Nanobody variants against an ArsR family transcriptional regulator

The target was an ArsR family transcriptional regulator from Euryarchaeota: MYQRILKLLENEESPLSAETISEKTKESLMKTKSLLLRLQEEGKVESTKKDDIIVWQIKKKDDVEKKFEKMGR

The starting nanobody, numbered sequentially along its chain, was: QVQLQESGGGLVQPGGSLRLSCAASGFTSPPFIDYWVRQAPEKGLEWVSTIAGSGGNTYYKDSVKGRFTVSRDNAKNTLYLQMNSLKPEDAAQYYCAREVFYFFLGGSYLYRGQGTQVTVSS

Computed backbone of the complex, before any changes:
């Protein structure tokens, strides 16, 4: 299950909602959200809020450089 | 009131070793994603290492892989970076950072320390 979510997100260029991920992987929404939270804590995916919708994408290891530069101001 | 405080920087000869520490206080919502980043003078920030999740998954920039080891002592709320076989190109201000997550709002918040200087003199 982990691998199906990761493969889906790796092949998508745009972030996806949990609902869309649930539909495409054919898993329940509740299980999908639980797995996404676990993947986020492991540093494998990240969430953002886009137009009041939470979306998910693969986390890039070096994205912290951008976040750190914003804070450094 | 959260705080990250680095220590352990200093002057070392090429090939030497240093161990950096990052003491965390005031955080209440484990698990975290913790980072070491560095900045050399007049250069951009460079990601060095990550330790993530309760299981402590570790990731390294290729140029430090095999020489640097990140670890975390959860009982002491302290993050470490063991740096061996130091090279002149490793000289930089080193920062620890901690990412916490907004479960209901999406996204994350990144906290950082003030940094500790590592100097490698030939």
């Amino acid at each position: 299950m982990y691998q199906r979510i990761l493969k889906l997100l790796e092949n998508e260029e745009s972030p996806l909602s949990a609902e869309t991920i649930s539909e495409k992987t054919k898993e329940s929404l509740m299980k999908t959200k639980s797995l996404l939270l676990r993947l986020q804590e492991e540093g494998k995916v990240e969430s953002t809020k886009k137009d009041d919708i939470i979306v998910w994408q693969i986390k890039k290891k070096d994205d912290v450089e951008k976040k750190f530069e914003k804070m450094g101001r | 009131q959260v705080q990250l405080q680095e220590s352990g920087g200093g002057l070392v000869q090429p090939g030497g070793s240093l161990r950096l520490s990052c003491a965390a206080s005031g955080f209440t919502s484990p698990p975290f994603i913790d980072y070491w980043v560095r900045q050399a003078p007049e250069k951009g920030l460079e990601w060095v290492s990550t330790i993530a999740g309760s299981g402590g998954n570790t990731y390294y920039k290729d140029s430090v892989k095999g020489r640097f080891t990140v670890s975390r002592d959860n009982a002491k709320n302290t993050l470490y970076l063991q740096m061996n076989s130091l090279k002149p190109e490793d000289a930089a201000q080193y920062y620890c950072a901690r990412e916490v997550f907004y479960f209901f709002l999406g996204g994350s918040y990144l906290y950082r320390g003030q940094g500790t200087q590592v100097t490698v003199s030939s």

Effects on binding were inferred from computed models of each complex, and neither structures nor outcomes were measured.

Mutant 1 combined Tyr35→Asp in CDR1 with Ala52→Arg and Tyr59→Gln in CDR2, and was predicted to diminish binding sharply relative to the starting design, which remained the incumbent. The original residues had rested against target Val64, Glu42 and Lys61, respectively. The mutant could not be placed reliably, although putting a carboxylate beside the nonpolar Val64 was one plausible cost.

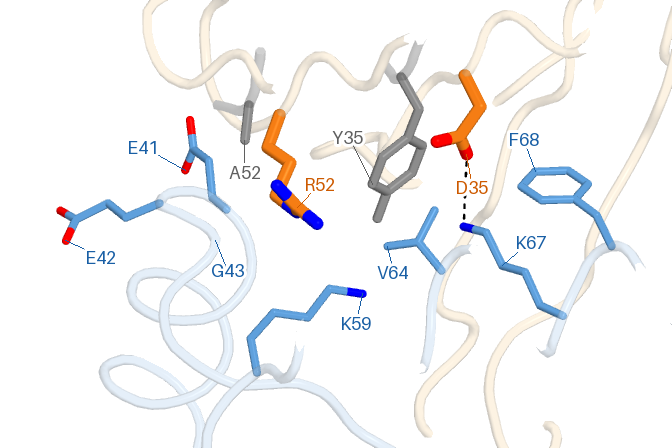
Ala52→Arg and Tyr35→Asp, with old side chains gray, new ones orange and target residues, including Glu42 and Val64, blue. Dashes in these pictures mark polar contacts in a single prediction; the text counts only contacts that most of the models share.

Mutant 2 carried Phe101→Trp and Leu105→Ile in CDR3, a pair predicted to diminish binding greatly. Phe101 had packed against target Gln40, while Leu105 only grazed target Lys49 and Ile54. Both substitutions preserved hydrophobic character, so added bulk or altered branching may have mattered, but no dependable pose emerged to distinguish them.

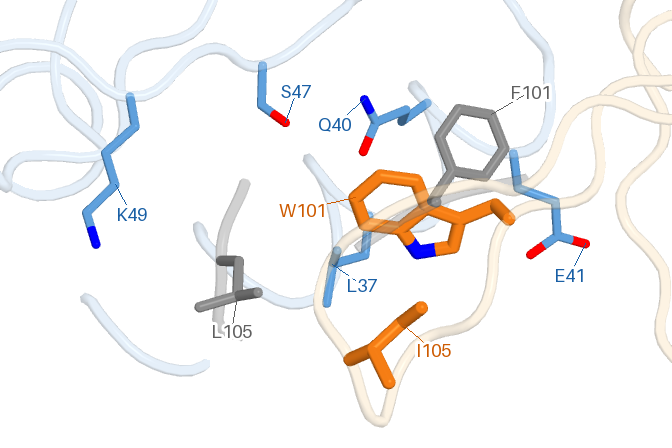
Phe101→Trp and Leu105→Ile with target Leu37, Gln40 and Lys49.

In mutant 3, Ile33→Arg in CDR1 and Tyr109→Glu in CDR3 were predicted to diminish binding severely. Ile33 had lain against target Gly43 and Lys59, whereas Tyr109 had no consistent partner. Arginine could have brought an unfavorable positive charge near that lysine, though the mutant's placement was uncertain.

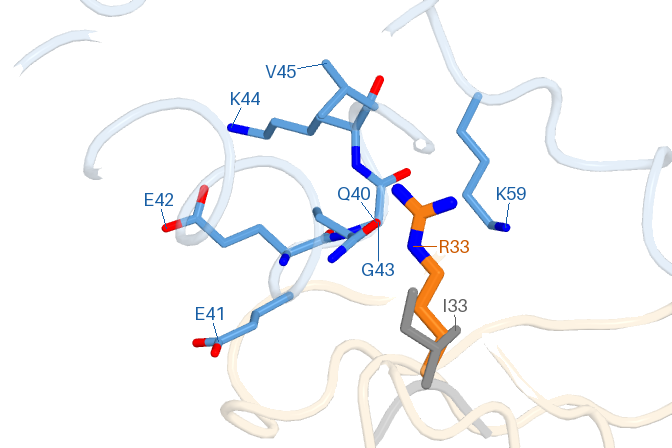
Ile33→Arg, overlaid on the earlier design's pose, near target Glu41, Gly43 and Lys59.

Mutant 4 introduced Glu99→Tyr, Leu105→Gln and Gly107→Asp into CDR3, and predicted binding diminished steeply. Glu99 had formed salt bridges with target Lys59 and Lys67, which a neutral tyrosine could not reproduce. Gly107 had hydrogen-bonded through its backbone to Ser47 on a target strand, where a side chain might have been hard to fit. Without a reliable model, both explanations remained tentative.

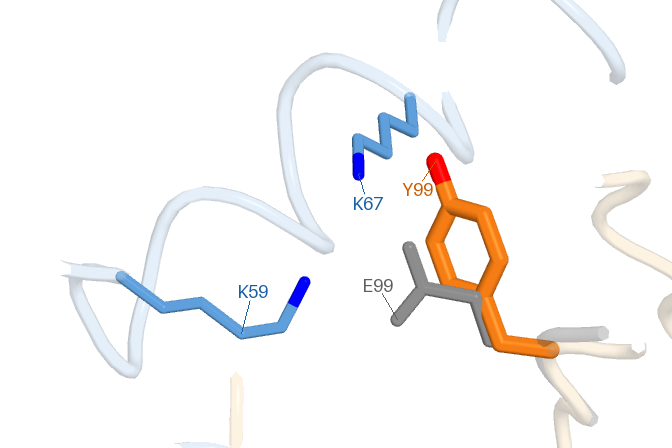
Glu99→Tyr, overlaid on the earlier design's pose, with target Lys59 and Lys67.

The single CDR2 substitution in mutant 5, Tyr59→Asp, was predicted to diminish binding. The tyrosine had packed against target Lys61. Aspartate offered a complementary charge but yielded no trustworthy pose, suggesting that a broad ring against the lysine was more useful here than a short acidic group.

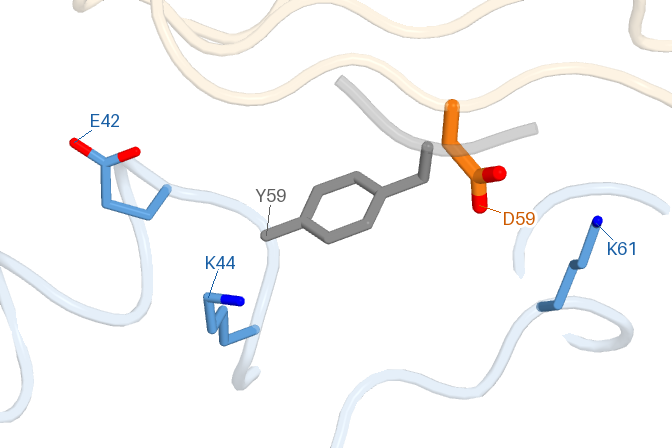
Tyr59→Asp with target Glu42, Lys44 and Lys61.

Mutant 6 joined Ser29→Phe and Phe32→Ser in CDR1 to Leu105→Gly in CDR3. The set was predicted to boost binding, and this mutant became the incumbent. Position 29 had no stable contact before or after, Ser32 brushed target Glu41, and Gly105 lightly touched target Leu37, Gln40, Ser47 and Ile54. Hydrogen bonding to target Ser47 passed from binder Gly107 to Gly106, binder Tyr109 reached target Met71, and binder Ser108 lost its bond to target Lys67. Glycine's flexibility may have let CDR3 resettle, but its contribution was not isolated.

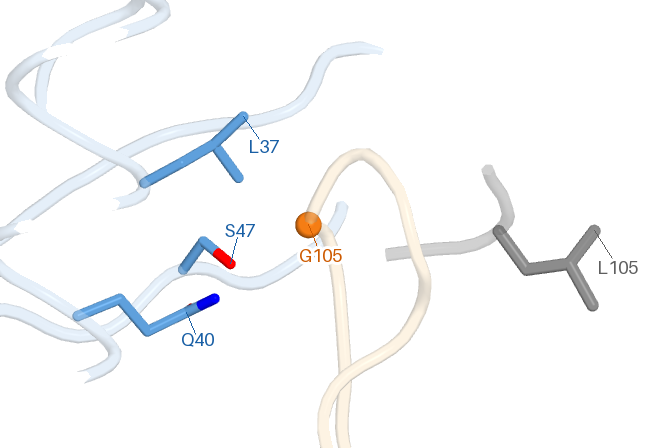
Leu105→Gly, with the old binder overlaid on the new pose, near target Leu37, Gln40 and Ser47.

Gly55→Arg in CDR2 and Leu110→Tyr in CDR3 were together predicted to boost binding, making mutant 7 the incumbent. Where Gly55 had no regular partner, Arg55 formed a salt bridge with target Glu42. Tyr110 kept the leucine's packing against target Val64, Lys67 and Met71, gave up Phe68, and added a backbone hydrogen bond to target Gly72. Either substitution could have offset the hydrogen bonds lost from binder Tyr35 and Asn57 to target Lys59 and Glu42, respectively.

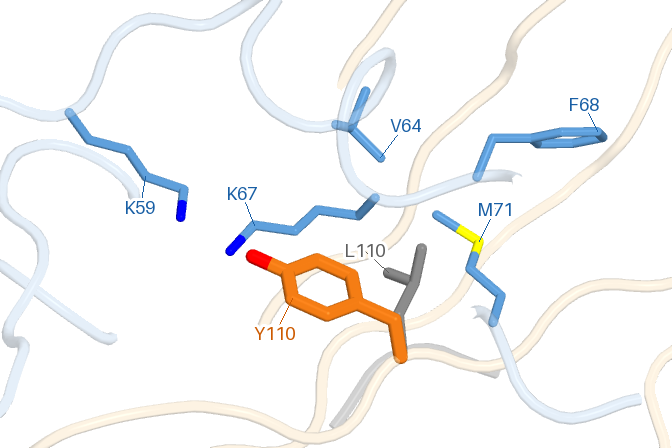
Leu110→Tyr among target Val64, Lys67, Phe68 and Met71.

Mutant 8, with Ala52→His in CDR2, was predicted to diminish binding sharply. Histidine still packed against target Glu42 and added hydrogen bonds to the backbone of Glu41 and Glu42. However, binder Gly53 lost its backbone bond to target Glu41, and framework Trp47 lost its packing against target Lys61 and Asp62. The larger side chain probably prevented the close approach that alanine allowed.

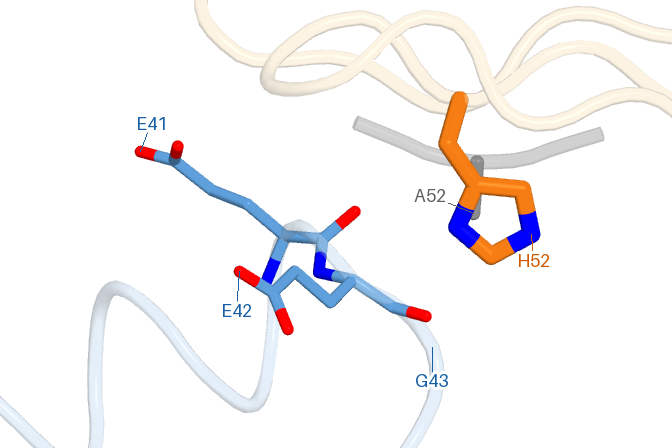
Ala52→His beside target Glu41, Glu42 and Gly43.

For mutant 9, Gly53→Ala in CDR2 and Tyr110→Trp in CDR3 greatly diminished predicted binding. Both positions lost their backbone hydrogen bonds, to target Glu41 and Gly72 respectively, although tryptophan retained the tyrosine's packing partners. Extra bulk at either site may have pushed the main chains out of alignment.

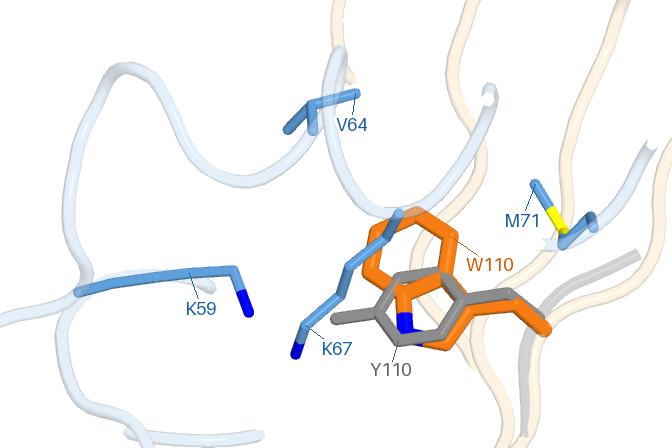
Tyr110→Trp with target Val64, Lys67 and Met71.

Mutant 10 altered all three CDRs through Ile33→Gln, Asn57→Tyr and Gly107→Leu, which were predicted to diminish binding strongly. In place of glancing contacts, Gln33 bonded to the backbone of target Gln40 and Tyr57 leaned on target Glu42. Leu107, however, lost the backbone bond to target Ser47 that Gly107 had regained in the incumbent. That pairing along the target strand may have been worth more than the new contacts.

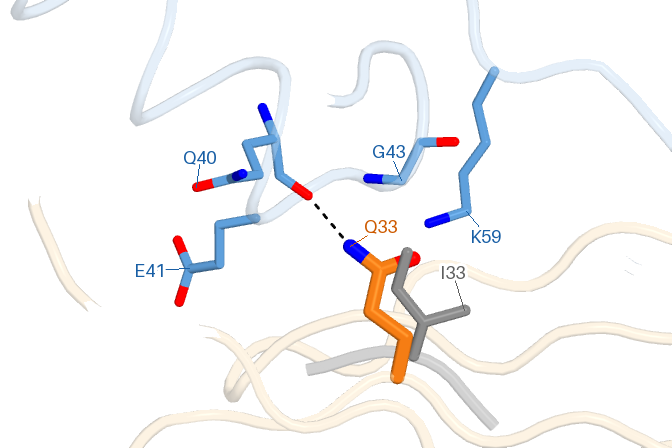
Ile33→Gln near target Gln40, Glu41, Gly43 and Lys59.

In mutant 11, the reversions Arg55→Gly and Tyr110→Leu accompanied Glu99→Arg in CDR3, and binding was predicted to diminish severely. No reliable pose was obtained. The reversions removed the residues that had bonded to target Glu42 and Gly72, while arginine replaced the acidic partner of target Lys59 with a presumably repulsive charge.

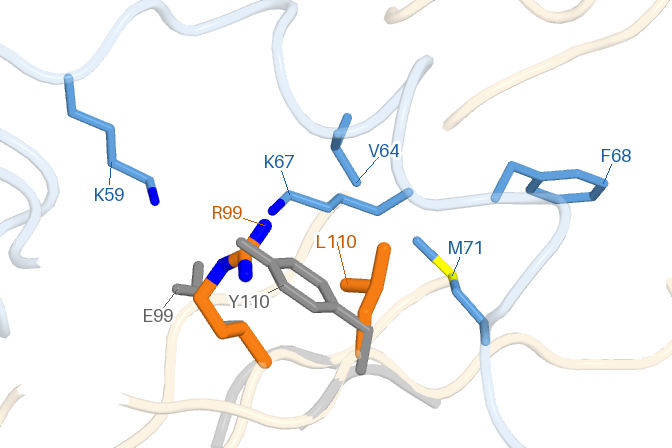
Tyr110→Leu and Glu99→Arg, overlaid on the earlier design's pose, with target Lys59, Lys67 and Met71.

Tyr111→Thr in CDR3, the only substitution in mutant 12, was predicted to diminish binding by a wide margin. Tyrosine had rested on target Gly72, whereas the shorter threonine merely skimmed target Met71. Framework Trp47 also lost its packing against target Lys61 and Asp62, so the ring at 111 may have helped hold the whole nanobody in position.

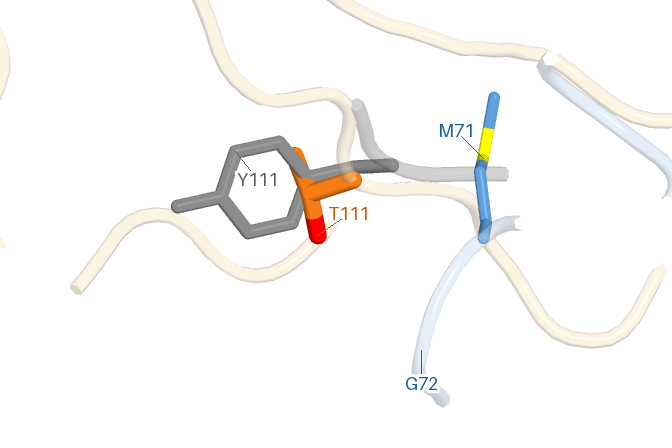
Tyr111→Thr beside target Met71 and Gly72.

Mutant 13 combined Ile33→Arg in CDR1 with Phe103→Leu and Tyr110→Leu in CDR3, and predicted binding was greatly diminished. Arg33 bonded to the backbone of target Glu41 and Glu42 and formed a salt bridge with target Asp62, but sat near the like charge of target Lys59. Leu103 scarcely reached target Leu37, Leu110 lacked the bond to target Gly72, and framework Trp47 lost much of its packing. The arginine's new interactions apparently could not compensate.

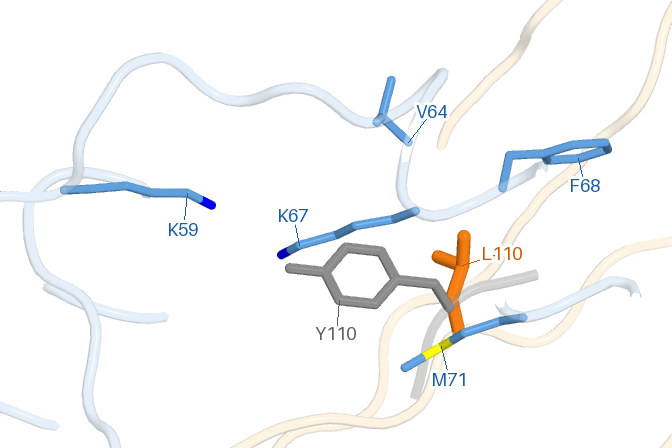
Tyr110→Leu with target Val64, Lys67, Phe68 and Met71.

Mutant 14 carried Ser54→Tyr in CDR2, which was predicted to diminish binding sharply. Serine had lightly touched target Glu41, and tyrosine found no lasting contact. Binder Asn57 gained a bond to the backbone of target Glu42, while binder Gly107 lost its bond to target Ser47. The local contacts did not explain so large an effect.

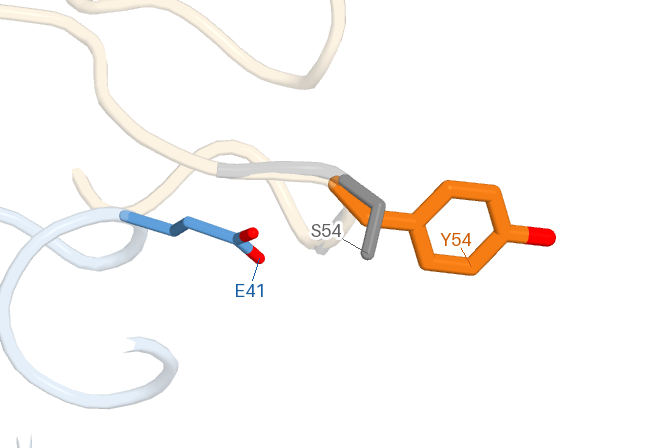
Ser54→Tyr near target Glu41.

In mutant 15, Ser32→Phe restored the starting CDR1 residue and was predicted to boost binding, giving a new incumbent. Serine had brushed target Glu41, but phenylalanine had no persistent target contact, and binder Asn57 now packed against target Glu42. The benefit was probably indirect, perhaps through support of the loop's shape. It also suggested that Phe32→Ser had not driven the gain in mutant 6.

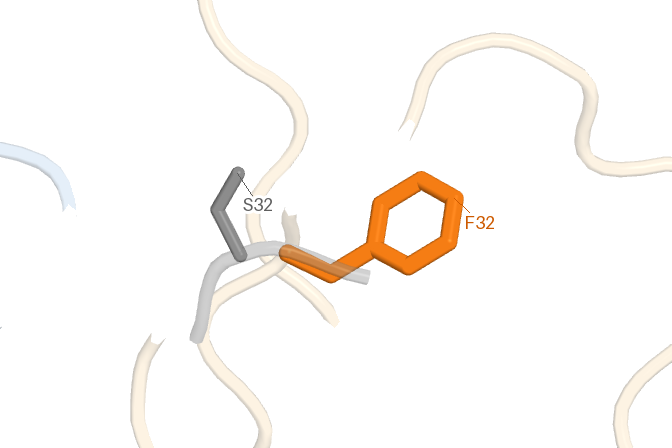
Ser32→Phe, with no target residue close enough to be drawn.

Mutant 16 carried Phe29→Ser, Asn57→Ser and Gly107→Tyr, one in each CDR, and together they were predicted to diminish binding. Position 29 still lacked a partner, and Ser57 exchanged packing against target Glu42 for a hydrogen bond. Tyr107 lost the backbone bond to target Ser47, and neighboring Gly106 lost its own to target Lys49. As in mutant 10, a bulky residue at 107 may have disrupted pairing with the strand.

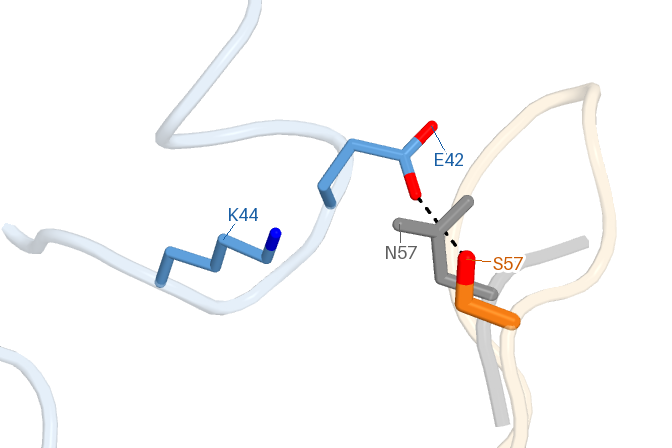
Asn57→Ser with target Glu42 and Lys44.

The CDR3 substitutions of mutant 17, Ala97→Asn and Tyr110→Met, were predicted to diminish binding strongly. Asn97 met target Phe68 instead of Met71, placing a polar amide against a hydrophobic surface. Met110 kept target Lys67 and Met71 as partners but lost Val64 and the Gly72 backbone bond. Either change could have been responsible.

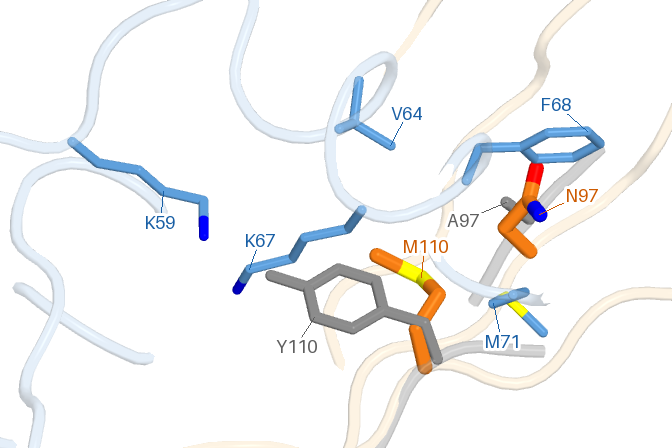
Tyr110→Met and Ala97→Asn among target Val64, Lys67, Phe68 and Met71.

Mutant 18 paired Gly53→Glu and Asn57→Arg in CDR2 with Gly105→Gln in CDR3, and binding was predicted to diminish steeply. The complex could not be modelled with confidence. Gly53 had bonded to target Glu41, Asn57 had rested on target Glu42, and Gly105 had grazed target Ser47 and Ile54. Glutamate at 53 plausibly added both crowding and repulsion beside the target's glutamates.

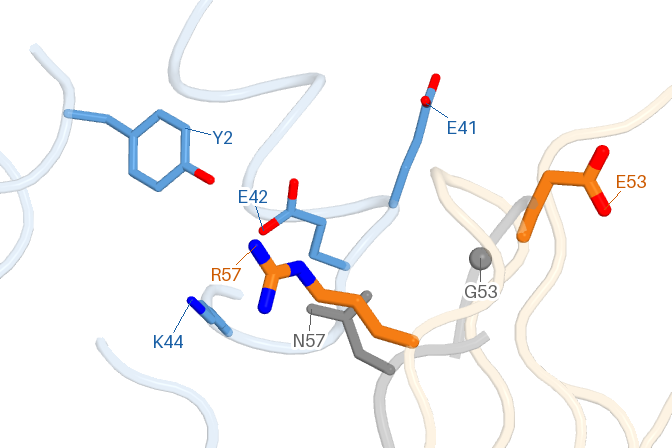
Asn57→Arg and Gly53→Glu near target Glu41, Glu42 and Lys44.

Mutant 15 ranked highest overall. It differed from the start by Ser29→Phe, Gly55→Arg, Leu105→Gly and Leu110→Tyr, which together were predicted to boost binding greatly.

Its sequence was: QVQLQESGGGLVQPGGSLRLSCAASGFTFPPFIDYWVRQAPEKGLEWVSTIAGSRGNTYYKDSVKGRFTVSRDNAKNTLYLQMNSLKPEDAAQYYCAREVFYFFGGGSYYYRGQGTQVTVSS

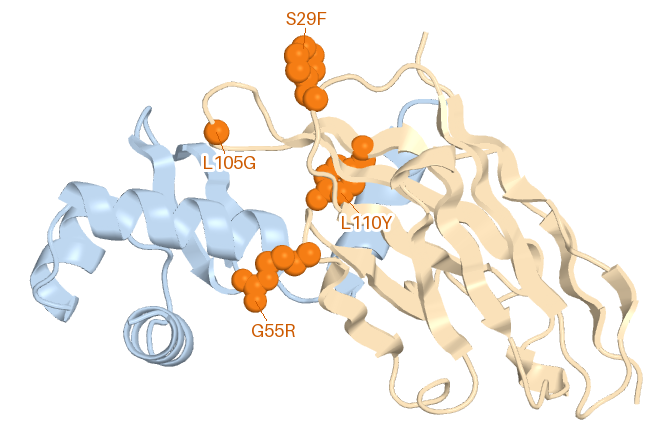
The whole final complex, with the target pale blue, the binder pale orange and side chains that differ from the start as orange spheres.

The predictions favored a binder that covered the target's Val64, Phe68 and Met71 with nonpolar and aromatic side chains, supplied by Tyr35, Val37, Leu45, Trp47, Tyr95, Ala97 and Tyr110. Tyrosines were preferred at binder positions 110 and 111, beside target Gly72, and at 59, against target Lys61. Complementary charges accompanied this packing, with binder Glu99 facing target Lys59 and binder Arg55 facing target Glu42. Phenylalanine was favored over serine at binder position 32 despite lacking a steady contact.

Where the two backbones met, the models favored small binder residues: Ala52, Gly53 and Ser54 beside target Glu41 and Glu42, and glycines at 105 to 107 along the target strand bearing Ser47 and Lys49. They argued against enlarging these residues, removing the acid at 99, or replacing the contacting tyrosines with short polar side chains, although several of these preferences rested on combined substitutions. New side-chain hydrogen bonds generally did not rescue predicted binding when backbone pairing or Trp47 packing was lost.